The surface that this 64-residue minibinder covers on FlgN, a flagellar protein from Vibrio, stretches across several helices and mixes hydrophobic side chains with polar and charged ones. Nothing here has been measured: every structure and every effect on binding is a prediction.

Target sequence: MSSNRGQHIQAFMATISEDLKLYGLLHTLIIEQRLLYLEFKGDELAKNLKQQVPLLNRLNKNASQRTQCLRCLGLPNNSQSVVRILNALPESVRGRFATQWKSLNSVIEQCRKLNQENGQSSAAFHELLTELTQTSVTYEERLTEAL

Starting binder: MFTKEQKEKIDKLEDKEVREKARKFVNALEEYPEVYKKYIKLFELDNGIPDFDIKESKKNLKKL

The predicted pose of the binder on its target:
Amino acid sequence: MSSNRGQHIQAFMATISEDLKLYGLLHTLIIEQRLLYLEFKGDELAKNLKQQVPLLNRLNKNASQRTQCLRCLGLPNNSQSVVRILNALPESVRGRFATQWKSLNSVIEQCRKLNQENGQSSAAFHELLTELTQTSVTYEERLTEAL
Amino acid sequence: MFTKEQKEKIDKLEDKEVREKARKFVNALEEYPEVYKKYIKLFELDNGIPDFDIKESKKNLKKL
Repeated sequence: MSSNRGQHIQAFMATISEDLKLYGLLHTLIIEQRLLYLEFKGDELAKNLKQQVPLLNRLNKNASQRTQCLRCLGLPNNSQSVVRILNALPESVRGRFATQWKSLNSVIEQCRKLNQENGQSSAAFHELLTELTQTSVTYEERLTEAL
Repeated sequence: MFTKEQKEKIDKLEDKEVREKARKFVNALEEYPEVYKKYIKLFELDNGIPDFDIKESKKNLKKL
């Protein structure tokens, strides 16, 4: 009996439930971040980014752990390998972990899309800033009209 | 992230309120430059999640 195989599967599964919680918190911060961009709230933006750092650190650690677990199991880093791990679980728990994995993929996709949108908002801010630093009265007229 | 020229232009804005908001926003973005690198690495490292578009994520993060 391979004593290490069960340990690697256990380590893999443990990261899923933790990351569901961490991505849920990150999702809230990314939504808030978008609003802070739109409202030009720099002090609140700094606080928001500070809160993201520990979440991103832990999420990166857990993602690395999943990759390492697959490697130690001799499995390629792909979705079929995760299906094989799930199918190796006792039937009594297999459905719950499959649901967790599916939910995790969903929230990761949501965070990925929101992060892409925040990148677009930052680029728009750079363009607006370029316009505001022109030496004409136009920049003040634009701000007045936006209010 | 922001050039010295851009920062100098911000400091020359006549409207005090606009100048201060722009200054604070720039400072916030420059204080945590590593956040965006952590996102890139995170979405590259999650190999159990296929079909992630790493190329598009890097492109969007470069816009900062």

Each trial makes substitutions in the current lead, the best binder so far, beginning with this starting design. Substitutions come in groups, so any explanation involving just one is an inference.

Problem: What does Leu29Val + Tyr32Thr + Leu64Asn do?

Solution: Predicted binding is about the same, so the starting design stays. In the binder's second helix, Val29 keeps target Tyr37 but loses Leu45, and Thr32 gives up packing against target Ala46, Leu49 and Lys50. Terminal Asn64 leaves target Ser122. These contacts appear dispensable here.

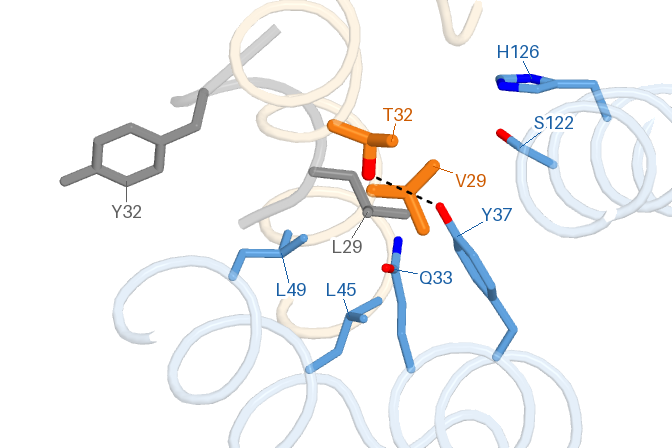
Tyr32Thr and Leu29Val near target Tyr37 and Leu49, with the old binder overlaid on the new pose (old side chains gray, new orange, target blue). In every panel, a dashed line is a polar contact in that particular model; the text goes by what most predictions agree on, which may be fewer bonds.

Problem: How does Leu13Thr + Lys41His + Asn47Gln fare?

Solution: It is predicted to weaken binding greatly. Binder loop residue Leu13 rests against target Thr133, which the shorter threonine only grazes. Binder positions 41 and 47 make little contact before or after, so the contacts hardly explain so large a loss.

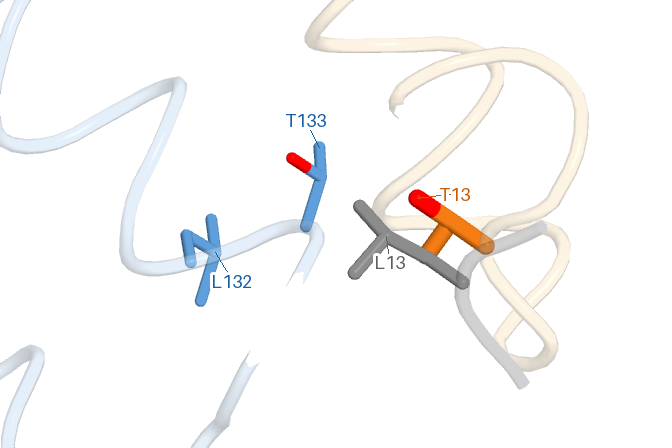
Leu13Thr beside target Leu132 and Thr133.

Problem: What follows from Leu29His + Lys41Arg + Lys63Glu?

Solution: Binding is predicted to weaken. Binder His29 hydrogen-bonds to target Tyr37 and Ser122 but loses Leu45. Binder Arg41 settles against target Asn60, while Glu63 loses the lysine's contact with target Ala123. The new hydrogen bonds may not repay the cost of taking histidine out of water.

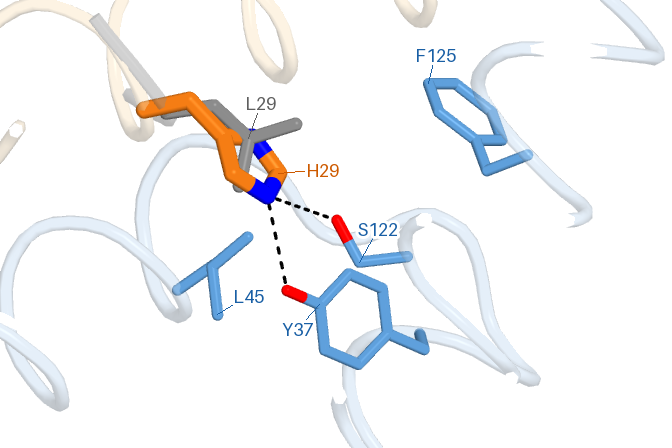
Leu29His among target Tyr37, Leu45 and Ser122.

Problem: What happens with Tyr39Phe + Leu42Ser + Leu64Tyr?

Solution: The trio is predicted to weaken binding sharply, leaving no reliable pose. In the current lead, Tyr39 lies against target Leu26, Ile30 and Leu56 and hydrogen-bonds to Gln52, while binder Leu42 meets target Tyr23 and Leu59. Removing the tyrosine hydroxyl and the leucine's bulk plausibly loosens the second helix's grip.

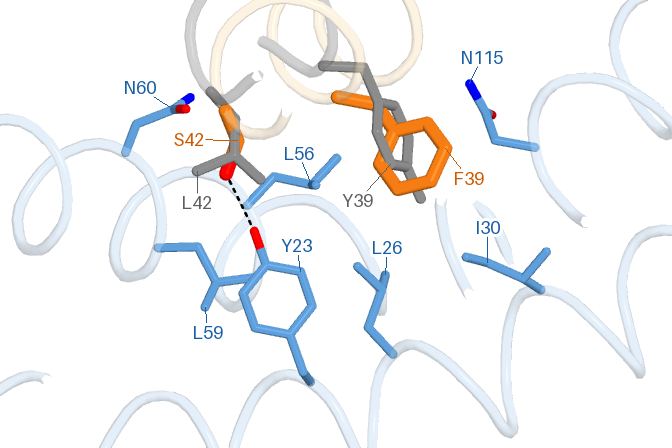
Tyr39Phe and Leu42Ser with target Tyr23, Leu26, Ile30 and Leu59.

Problem: Does Leu13Phe + Phe25His + Lys38Leu change anything?

Solution: Predicted binding holds about level, and the current lead stands. The pose shifts, with binder Phe13 against target Leu129 and Leu132. Binder His25 keeps the aromatic target neighbors Tyr37, Phe40 and Phe125 but loses Leu45, and binder Leu38 trades a hydrogen bond to target Asn57 for packing. Gains and losses may cancel.

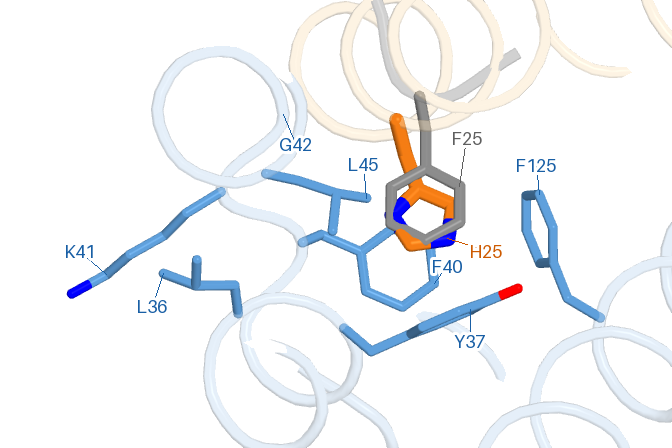
Phe25His among target Tyr37, Phe40 and Phe125.

Problem: What comes of Lys21Ala + Asp46His + Phe52Tyr?

Solution: This set is predicted to strengthen binding, and all three substitutions enter the current lead. In the loop after the binder's second helix, Asp46 forms a salt bridge with target Arg66. Histidine instead lies against target Trp101 and Ile108 and hydrogen-bonds to Asn105, suggesting that a polar ring suits this partly hydrophobic patch. Binder Ala21 also meets target Phe40, while Tyr52 finds no lasting partner.

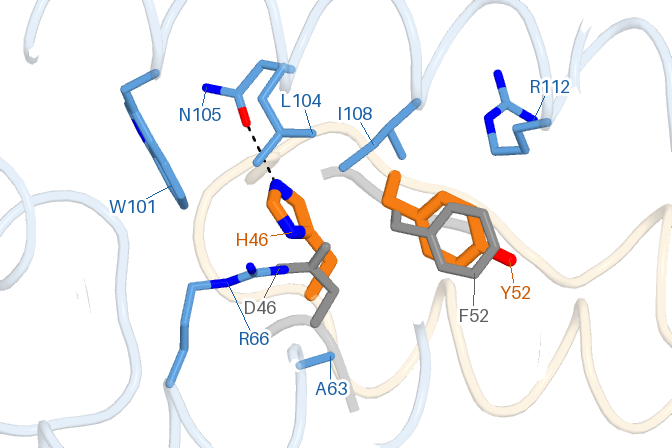
Asp46His and Phe52Tyr with target Arg66, Trp101, Asn105 and Arg112.

Problem: How does Tyr36Phe + His46Asn + Asn47Lys compare?

Solution: A large weakening of binding is predicted, with a shifted pose. Binder Phe36 loses the tyrosine's packing against target Asn115 and Gly119. Binder Asn46 hydrogen-bonds to target Tyr23 and Arg66 but leaves Trp101 and Asn105, and binder Lys47 lets go of target Asn77 and Asn78. The new polar contacts seem a poor exchange.

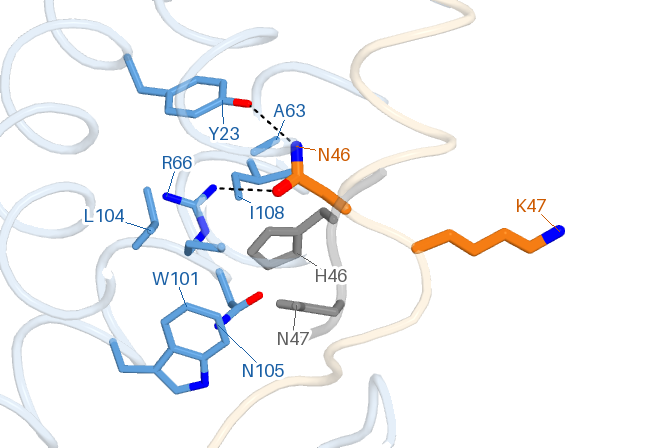
His46Asn and Asn47Lys near target Tyr23, Arg66 and Trp101.

Problem: What is the effect of Phe2Tyr + Tyr32Ile + Leu42Ser?

Solution: It is predicted to weaken binding. Binder Ser42 hydrogen-bonds to target Asn60 but no longer covers Tyr23 and Leu59. Binder Ile32 lacks the hydrogen bond that tyrosine now makes to target Asn115. Either loss could matter, whereas binder Tyr2 keeps the same partners.

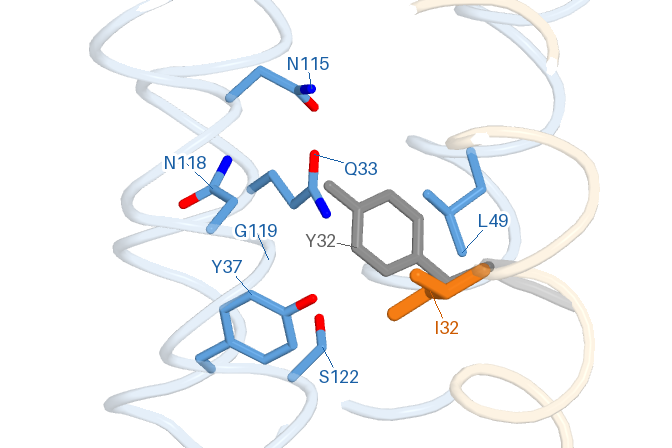
Tyr32Ile near target Leu49, Asn115 and Ser122.

Problem: Where does Phe25Leu + Tyr52Phe + Ser57Ala leave the design?

Solution: Little change in binding is predicted, and the set is not kept. Binder Leu25 retains only target Phe40 from the ring's broad contact patch. Binder Ala57 loses a hydrogen bond to target Gln116, while binder Phe52 gains target Arg112, perhaps compensating.

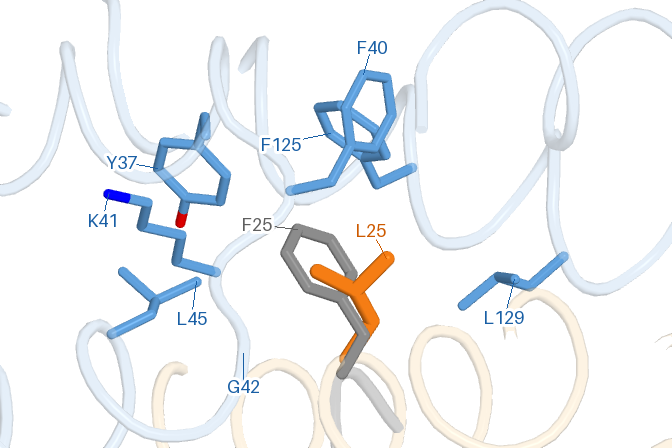
Phe25Leu facing target Tyr37, Phe40 and Phe125.

Problem: What about Ile10Val + Ala28Thr + Glu31Lys?

Solution: Together they are predicted to weaken binding. Binder Thr28 adds a hydrogen bond to the backbone of target Gly42, but the shorter binder Val10 scarcely reaches target Thr133. Binder Lys31 reverses a charge near target Lys50, which may be unfavorable.

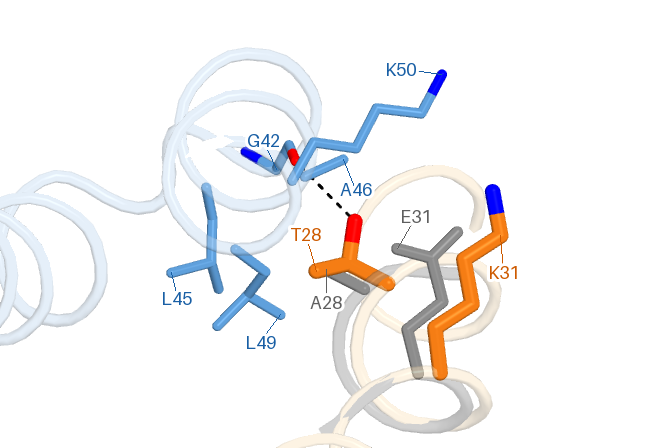
Ala28Thr and Glu31Lys near target Gly42, Ala46 and Lys50.

Problem: How does binding respond to Gln6Tyr + Phe43Asn + Glu56His?

Solution: It weakens in the prediction. Binder Tyr6 gains hydrogen bonds around target Thr130, and binder His56 meets target Gln116. However, binder Asn43 loses the phenyl ring's contact with target Ile108, and that hydrophobic loss may outweigh the additions.

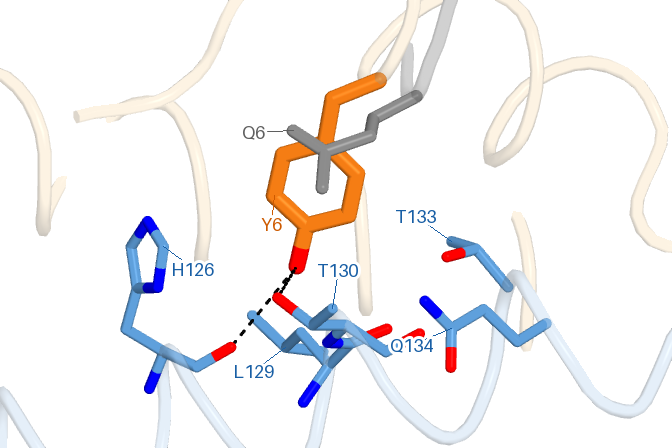
Gln6Tyr beside target His126, Leu129 and Thr130.

Problem: What does Glu14Asp + Val18Ala + Leu29Lys bring?

Solution: Binding is predicted to weaken markedly. Binder Lys29 leaves target Ser122 and Phe125 for His126 and Leu129, binder Ala18 loses target Tyr139, and contacts at the binder's N-terminus rearrange. A charge amid nonpolar neighbors is a plausible cost. Binder position 14 has no steady partner either way.

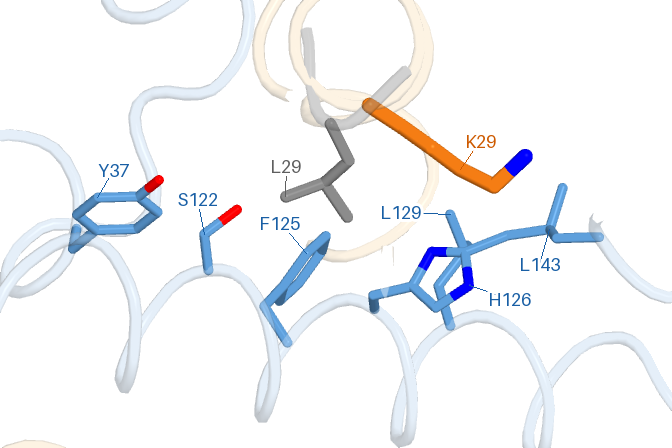
Leu29Lys among target Phe125, His126 and Leu129.

Problem: How does Lys41Gly + Phe43Asp + Ser57Gln turn out?

Solution: It is predicted to weaken binding severely, and the binder cannot be placed with confidence. Aspartate puts a charge where binder Phe43 covers target Ile108, and nearby target Arg112 apparently offers no rescue. Glycine removes a side chain touching target Asn60 and may also destabilize the second helix.

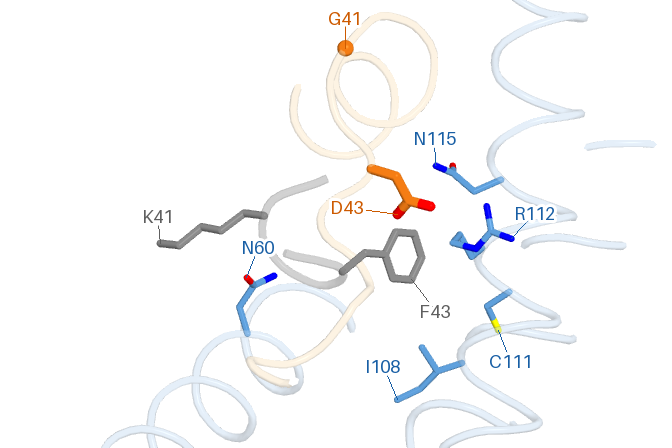
Phe43Asp and Lys41Gly, overlaid on the earlier pose, near target Asn60, Ile108 and Arg112.

Problem: What results from Phe2Tyr + Lys24Tyr + Tyr39Met?

Solution: Weaker binding is predicted. Binder Tyr24 forfeits the salt bridge to target Asp43. Binder Met39 keeps target Ile30 and Leu56 but loses Leu26 and the hydrogen bond to Gln52. A new hydrogen bond from binder Tyr2 to target His126 seems insufficient compensation.

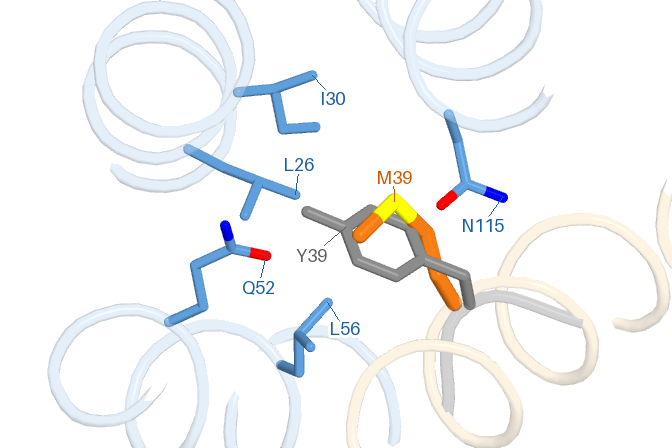
Tyr39Met among target Leu26, Ile30, Gln52 and Leu56.

Problem: What should we expect from Ala28Leu + Tyr32Asn + Leu42Val?

Solution: The combination is predicted to weaken binding greatly, with no dependable pose. Leucine may crowd target Leu45 and Ala46, asparagine removes the ring lying along target Leu49 and Gly119, and valine, shorter and less suited to helices, may fall short of target Tyr23 and Leu59.

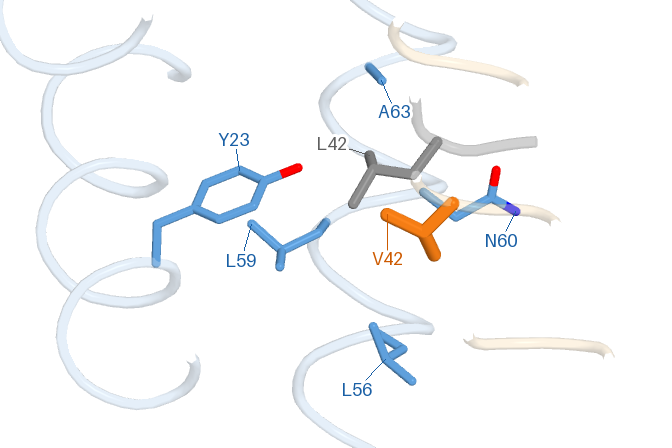
Leu42Val near target Tyr23, Leu59 and Asn60.

Problem: How does Lys38Thr + Leu42Trp + Leu45Thr perform?

Solution: Predicted binding weakens steeply, and the pose is uncertain. In the current lead, all three positions gather around target Asn60, with binder Lys38 also hydrogen-bonding to target Asn57. Tryptophan may overfill the leucine's space, and two threonines could strain the helix.

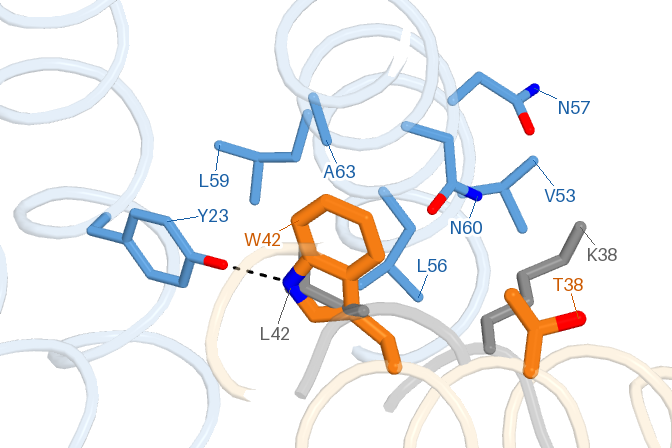
Leu42Trp and Lys38Thr with target Tyr23, Asn57 and Asn60.

Problem: What happens under Phe25Trp + Ala28Leu + Phe43Trp?

Solution: These are predicted to weaken binding drastically, and no trustworthy pose emerges. Each enlarges a side chain already against the target, at its Phe40, Ala46 and Ile108 respectively, so crowding is a reasonable guess.

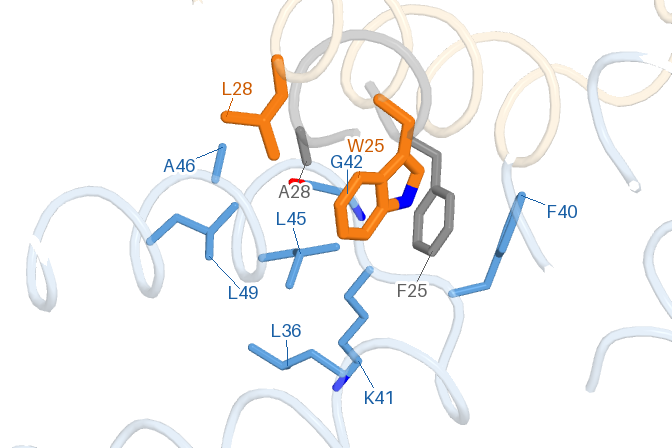
Phe25Trp and Ala28Leu, overlaid on the earlier pose, near target Phe40, Leu45 and Ala46.

Problem: What does Val18Leu + Asn47Ile + Asn60Phe do?

Solution: Binding is predicted to strengthen, and this variant becomes the current lead. Binder Ile47 gives up a hydrogen bond to target Asn77 and nestles among target Phe12, Leu70, Asn78, Val82 and Trp101, a mostly hydrophobic pocket that probably suits it better than asparagine. Binder Leu18 meets target Leu132, and Phe60 in the binder's third helix lies over target Gly119 and Gln120, so all three may contribute.

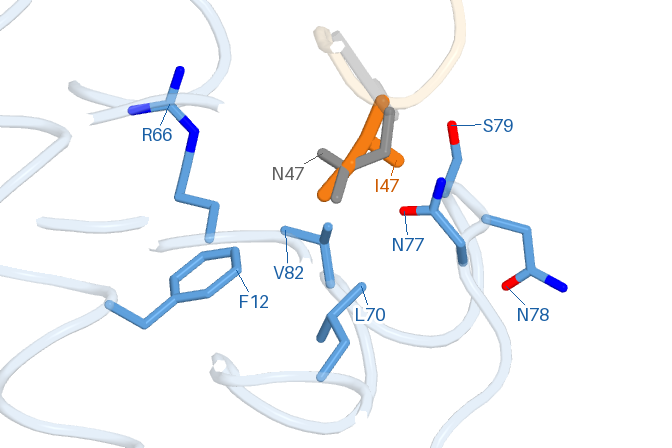
Asn47Ile among target Phe12, Leu70 and Val82.

Problem: How does Val35Arg + Leu42Tyr + Ile47Lys fare?

Solution: It is predicted to weaken binding greatly, without a credible pose. Charges replace nonpolar side chains at target Leu49 and in the pocket by target Val82, while tyrosine adds bulk near target Leu59. Burying charge and overpacking could both be responsible.

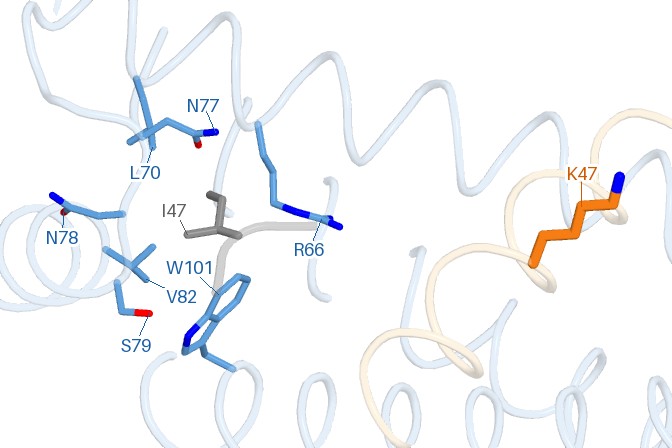
Ile47Lys, overlaid on the earlier pose, near target Leu70, Val82 and Trp101.

The best design overall carries Val18Leu + Lys21Ala + Asp46His + Asn47Ile + Phe52Tyr + Asn60Phe and is predicted to bind far more strongly than the start, with a confidently modelled interface.

Final binder: MFTKEQKEKIDKLEDKELREAARKFVNALEEYPEVYKKYIKLFELHIGIPDYDIKESKKFLKKL

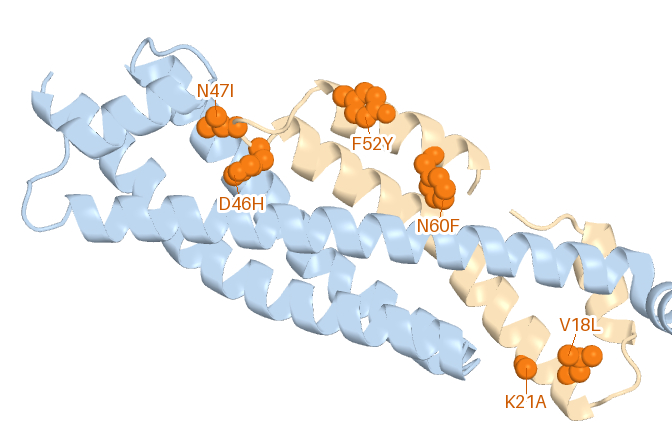
The final complex, with FlgN pale blue, the binder pale orange and side chains that differ from the start as orange spheres.

The predictions favor a binder whose second helix fits closely: Tyr39 against target Leu26, Ile30 and Gln52, Leu42 against target Tyr23 and Leu59, and Phe43 against target Ile108. Every set that replaces one of these weakens predicted binding, although none is tested alone. In the following loop, they favor histidine at binder position 46, beside target Trp101 and Asn105, and isoleucine at 47 in the hydrophobic pocket. Binder Leu18 and Phe60 extend the nonpolar contact, and binder Lys24 pairs with target Asp43.

Binder position 28 appears best kept small and 29 nonpolar, while 25 can accept histidine or leucine. The predictions discourage charges at binder positions 29, 35, 43 and 47, extra bulk at 28, 42 and 43, and giving up hydrophobic packing merely to gain hydrogen bonds.